# Nanobody substitutions against a Peptidase M15A C-terminal domain-containing protein

The target is a Peptidase M15A C-terminal domain-containing protein, possibly a single domain of it.

Target sequence: MGITVKYFKREEFNCTHTNNNGMDDVFLEKLDELREACGFPFVITSGYRDPSHPNEVNKEKPGTHSQGIACDIRVRNGVERMNIVHEALKLGFGGIGVARSFVHVDNRDTTPVMWTYS

Starting nanobody, numbered sequentially along the chain: DVQLVESGGGLVQPGGSLRLSCAASGFTPSIRRMSWFRQAPGKEREFIGAILVYFGFTEYADSEKGRFTISRDNSKNTLYLQMNSLRPEDTAVYYCAAGGGLRRFRAESFDYWGQGTLVTVSS

Structure prediction before any mutation:
Amino acid sequence: MGITVKYFKREEFNCTHTNNNGMDDVFLEKLDELREACGFPFVITSGYRDPSHPNEVNKEKPGTHSQGIACDIRVRNGVERMNIVHEALKLGFGGIGVARSFVHVDNRDTTPVMWTYS
Amino acid sequence: DVQLVESGGGLVQPGGSLRLSCAASGFTPSIRRMSWFRQAPGKEREFIGAILVYFGFTEYADSEKGRFTISRDNSKNTLYLQMNSLRPEDTAVYYCAAGGGLRRFRAESFDYWGQGTLVTVSS
């Protein structure tokens, strides 16, 4: 039985390929804190990805989405992007990926990294 | 191996100040937070605050936010707790902890602990 979070339903994170949901409860709690700190509604554009997902199928080891410790959050402008990045850094998310239309956050346990999408 | 050694505890009068140190070594990339906890006699271990190892942001428990300050000297791998305006109820063993801190206010999120240093606030 999963935990209750304030701002999200687990179904928002379902794998788009399989509709399965392997999200980690601790990640969801941390994401709830991020949403609270940012103060605007999040639209989750990608959550859990089954290993069979097209973006995961060729990976030797599960990516952060397949581990259930990542999600992509829609951003519509630079203010939303800056807000999410700023608060995610303060909360100690280990990975931050910045795209034109979304920000990826994850709970990786390696050296923290930020990257961009082409 | 990760090692944490607290120091700086002792006897202090009410209203006084004390600075605790935690010397750290052997960190791995997975260590994201260093924190201070305390445990008064007969009570559960209580989170005081933490600092993010890579970025230096600090987090504090809602209680006592104004009297305690956490800082870290990266060049010396040393965590500090500055305690001001001390009260008898601050008497406790103070622990330094380190780990991923995924549930950042919870002791179980920290894998490494020091032996503790006793702070006694008494006339």

All structures here are computer models of the nanobody with its target, and every binding outcome is a prediction drawn from them rather than a measurement.

## Across the binder's CDR loops

What happens when the binder takes L52V and E59Q together in CDR2?

Computed binding goes down, and the starting design remains the incumbent, the best design so far. Valine shortens a nonpolar side chain, while glutamine removes a negative charge. Neither design has a reliable modeled position on the target, so contacts cannot explain the drop.

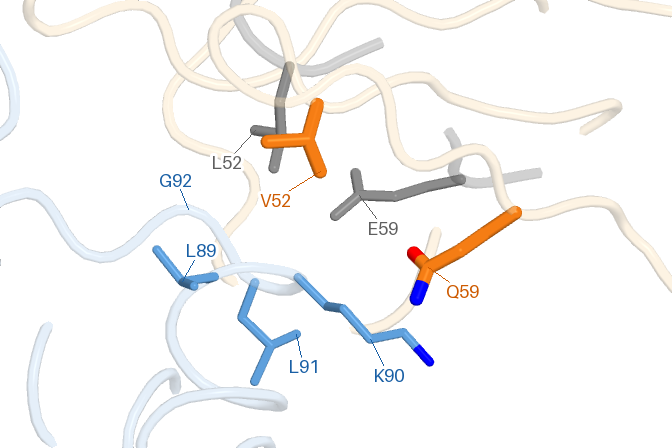
Binder substitutions L52V and E59Q with target L89, K90, L91 and G92, showing old side chains in gray, new ones in orange and target residues in blue. Throughout, dashed lines are the polar contacts of just the one model drawn; the description keeps to bonds found in a majority of the models.

How does the binder fare with R32E in CDR1 and R103M in CDR3?

It is a poorer predicted binder, and the pair is dropped. One positive charge is reversed and another removed. The target may prefer positive groups here, but the placement is uncertain before and after, and neither substitution is tested alone.

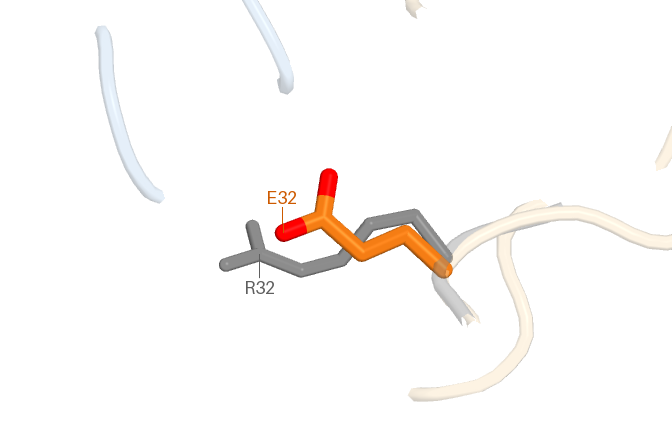
Binder substitution R32E, with the old binder overlaid on the new pose and no target residue near enough to draw.

What comes of pairing R33N in the binder's CDR1 with L52T in CDR2?

This step lowers computed binding, leaving the incumbent in place. Small, neutral polar groups replace a long charged side chain and a nonpolar one. With no dependable model of either complex, the loss cannot be traced to a contact.

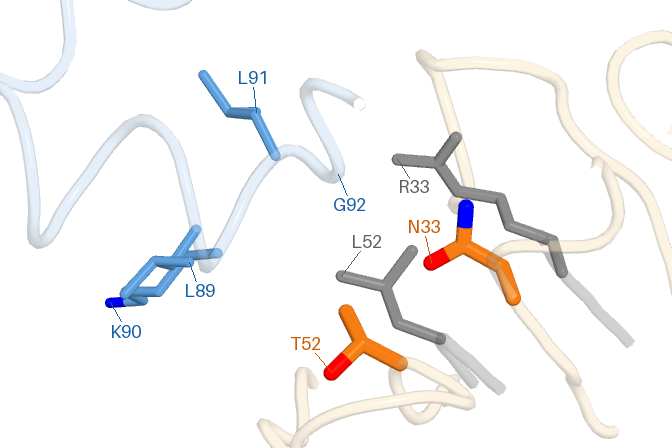
Binder substitutions L52T and R33N with target L89, K90, L91 and G92.

## Binder positions 102 and 54

Does L102Y in CDR3 raise or lower computed binding?

It lowers it, so leucine stays. Tyrosine brings an aromatic ring tipped with a polar hydroxyl. Neither version settles convincingly on the target, and this step alone cannot show which feature is unwelcome.

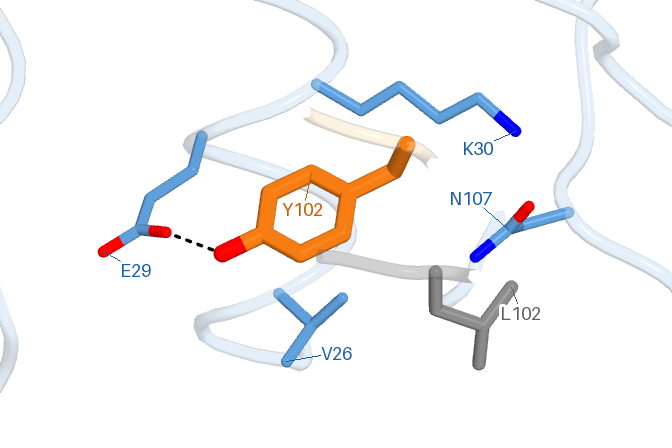
Binder substitution L102Y with target V26, E29, K30 and N107.

What does Y54N do in the binder's CDR2?

The variant is a poorer predicted binder and is set aside. Asparagine is polar but lacks tyrosine's broad ring. Lost packing surface is a possible cause, although there are no trustworthy contacts to compare.

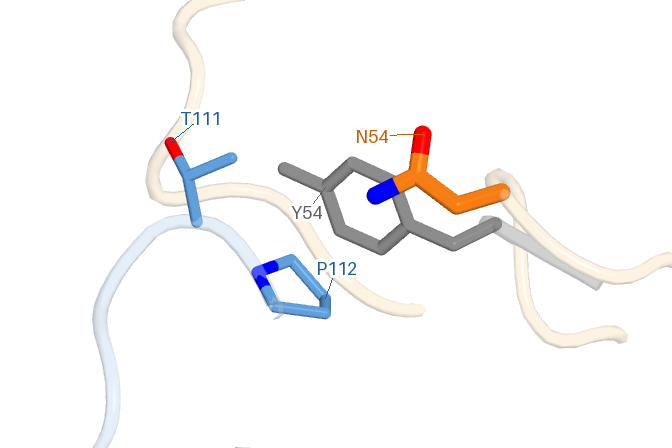
Binder substitution Y54N with target T111 and P112.

And what of Y54Q, a longer amide at the same position?

Computed binding again falls below the incumbent's, and Y54 is retained. The placement remains unresolved, but since neither amide stands in for tyrosine, the ring probably matters.

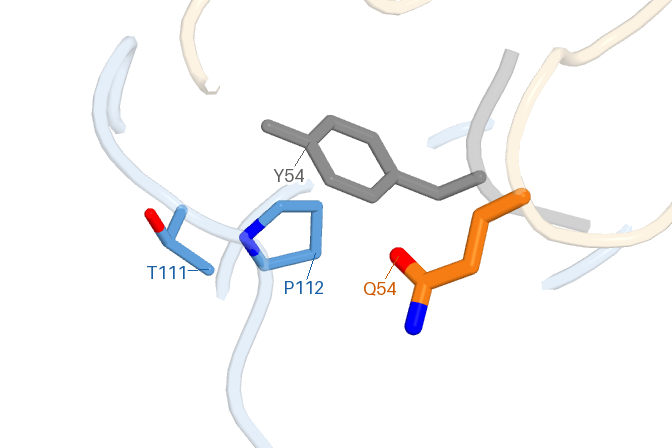
Binder substitution Y54Q with target T111 and P112.

How does L102F in the binder's CDR3 compare with the incumbent?

It is a better predicted binder and becomes the new incumbent. Where the leucine version has no reliable placement, this one takes a defined position, with F102 resting against target V26, E29 and K30.

These residues lie on a helix, where valine and the carbon stems of glutamate and lysine can offer a nonpolar bed for a ring. Tyrosine differs only by its hydroxyl and fares worse, which suggests that the extra polarity or length fits poorly here.

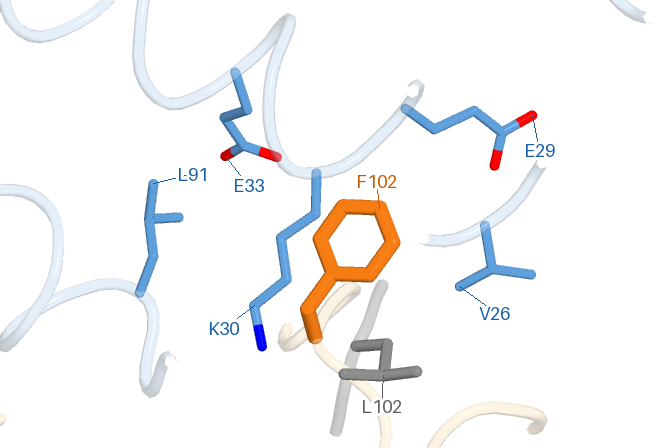
Binder substitution L102F, with the old binder overlaid on the new pose, beside target V26, E29, K30, E33 and L91.

## CDR1 and CDR2 opposite target residues 89–92 and 110–112

With F102 in place, what is the effect of L52M in the binder's CDR2?

Computed binding goes up, and M52 joins the incumbent. Leucine sits against target K90, whereas methionine only grazes L89, K90 and G92, where a helix gives way to a loop. Its flexible, unbranched chain may be easier to accommodate, but such light contacts do not really explain the gain.

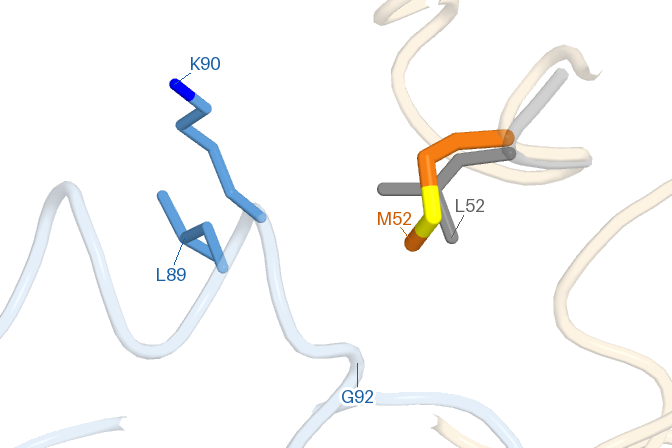
Binder substitution L52M with target L89, K90 and G92.

What follows from combining P29A in the binder's CDR1 with M52N in CDR2?

The result is a much poorer predicted binder, and neither substitution is kept. Alanine still lies against target T110, as proline does. Asparagine retains a faint touch on target L89 but loses those on K90 and G92.

These changes look small for so large a drop. Losing proline's stiffness could loosen CDR1, or a polar amide could be costly beside L89, and this step cannot separate the two.

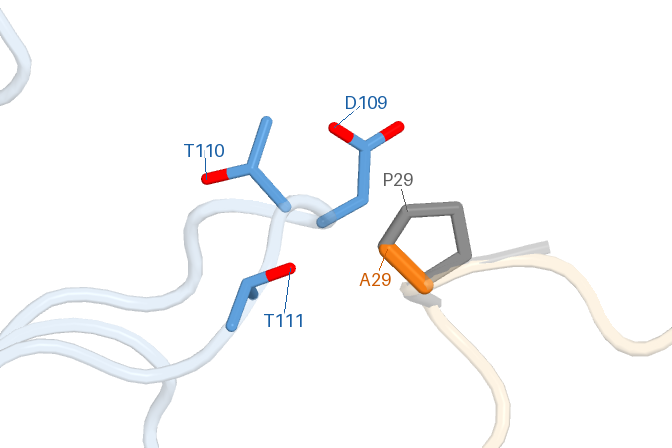
Binder substitution P29A with target D109, T110 and T111.

What if the binder's CDR1 receives both P29F and R33F?

Computed binding drops sharply, so the incumbent stands. Beforehand, P29 contacts target T110, and R33 donates a hydrogen bond to the backbone of target K90. Afterward, the binder has no reliable placement. A bulky ring may disturb the loop's fit, but this step alone does not say which one.

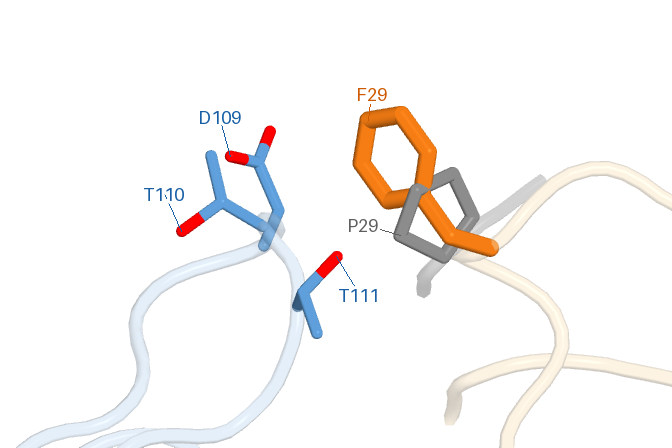
Binder substitution P29F with target D109, T110 and T111.

Where does R33K leave the binder?

It leaves it a poorer predicted binder, and lysine is not carried forward. The hydrogen bond from arginine to the target's K90 backbone disappears, and K33 finds no lasting contact in its place. Positive charge alone is apparently not enough at this CDR1 position.

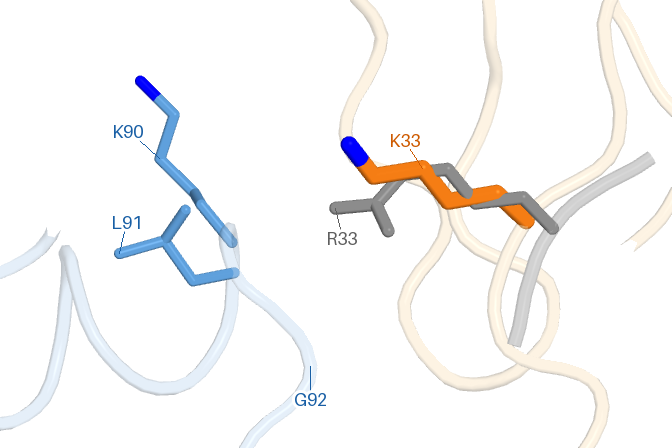
Binder substitution R33K with target K90, L91 and G92.

How does computed binding respond to F55Y in the binder's CDR2?

It is essentially unchanged, and the incumbent keeps F55. Either ring lies against target L89 and P112. The shared aromatic surface probably does the work on these nonpolar residues, with the hydroxyl tolerated but adding nothing evident.

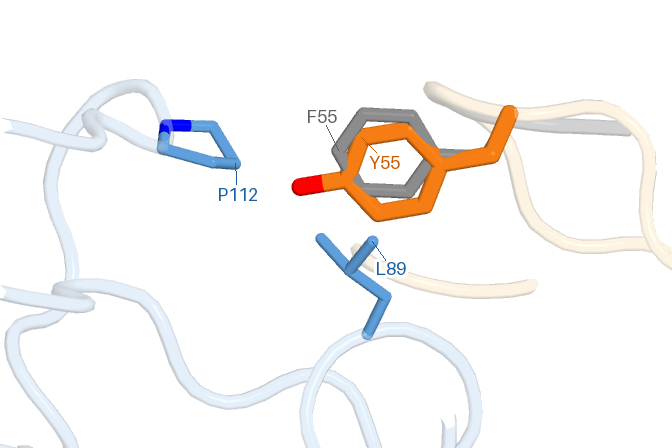
Binder substitution F55Y with target L89 and P112.

What does the binder substitution R33F do on its own?

Computed binding rises, and F33 enters the incumbent alongside M52 and F102. The hydrogen bond to the target's K90 backbone is traded for packing against L91. Covering that leucine with a nonpolar ring seems worth more than the lost bond, whereas lysine gives up the bond for nothing.

This variant differs from the earlier P29F and R33F pair only at position 29. That sharp drop therefore points to P29F, perhaps through excess bulk or the loss of proline's backbone constraint.

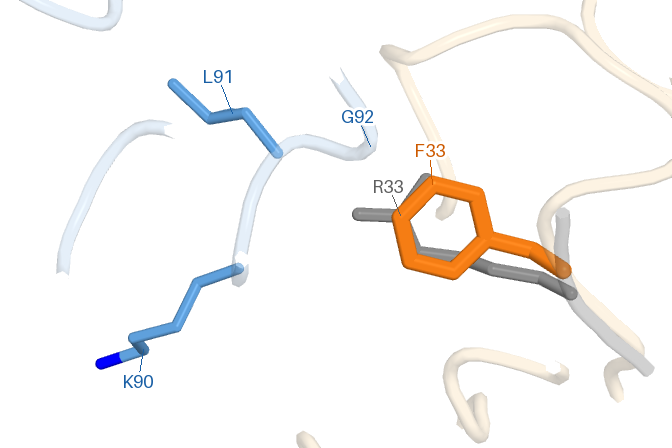
Binder substitution R33F with target K90, L91 and G92.

## Around target K90 and D109

What is the outcome of F57Y in the binder's CDR2?

This is a far poorer predicted binder, so F57 stays. Phenylalanine rests on target L89 and K90. Tyrosine keeps the K90 packing and adds a hydrogen bond to that residue, but loses L89.

Elsewhere, binder F55 loses its contact with target P112, and the salt bridge from binder R104 to target E33 breaks. Making room for the hydroxyl may shift the whole binder, so that a new hydrogen bond costs more than it returns.

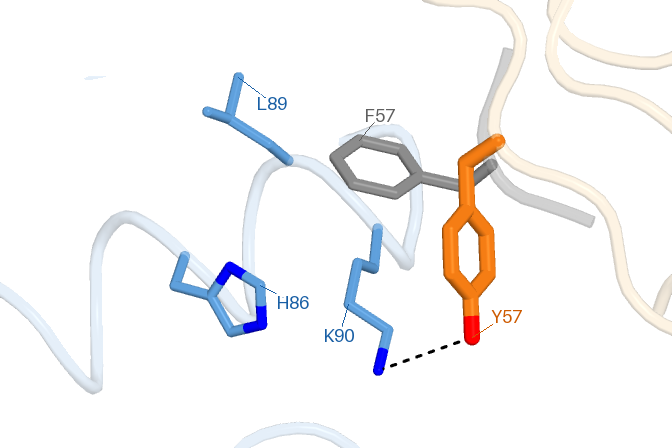
Binder substitution F57Y with target H86, L89 and K90.

How do S30G in the binder's CDR1 and M52V in CDR2 perform together?

They give a better predicted binder, and both are kept. Glycine loses serine's packing against target D109 but preserves the hydrogen bond between their backbones, which needs no side chain. Valine replaces methionine's glancing contacts with packing against target K90. Farther away, binder F102 picks up its contact with target V26 again.

Glycine may ease the loop's shape, or compact valine may sit more snugly, but neither can take sole credit. Valine also appears in the earlier losing pair with E59Q, in a different background, so a paired result is no verdict on one residue.

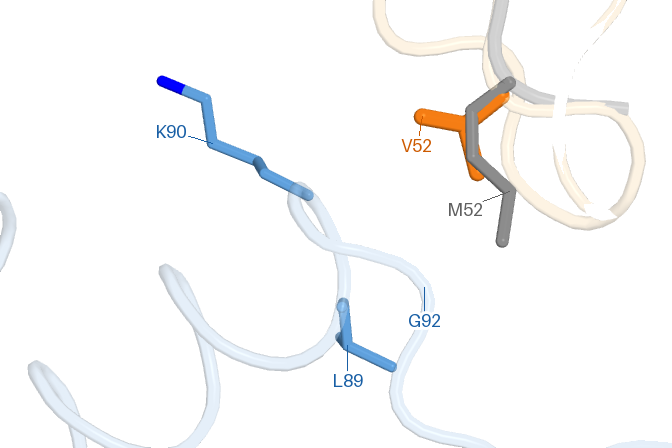
Binder substitution M52V with target L89, K90 and G92.

## The whole interface

The best design overall carries S30G, R33F, L52V and L102F. It is a far better predicted binder than the start, and its interface is modeled with confidence.

Final sequence: DVQLVESGGGLVQPGGSLRLSCAASGFTPGIRFMSWFRQAPGKEREFIGAIVVYFGFTEYADSEKGRFTISRDNSKNTLYLQMNSLRPEDTAVYYCAAGGGFRRFRAESFDYWGQGTLVTVSS

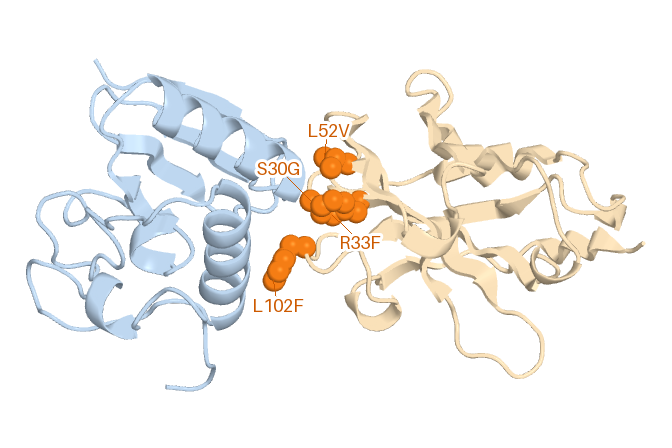
The final complex, with the target in pale blue, the binder in pale orange and side chains that differ from the start as orange spheres.

The predictions favor nonpolar rings against the target's helices: binder F102 on V26, E29, K30 and E33, binder F33 on L91, and binder F57 on H86, L89 and K90. Rings also suit the neighboring target loop, where binder Y54 meets T111 and P112, and either phenylalanine or tyrosine at 55 spans L89 and P112. Binder position 52 does best with a nonpolar side chain, either methionine or, alongside G30, valine.

Polar contacts complete the modeled interface. Binder R103 and R104 form salt bridges with target E29 and E33 respectively, while binder R32 hydrogen-bonds to the backbone of target G92, R108 and T110. These arginines look worth keeping, though none is tested alone. In CDR1, the models also favor P29 against target T110 and retain the backbone bond from position 30 to target D109.

On the binder, the predictions argue against tyrosine at 57 or 102, amides at 54, lysine at 33 and phenylalanine at 29. Polar residues at 52 and replacements for R32 or R103 also look unfavorable, although that evidence comes only from paired substitutions.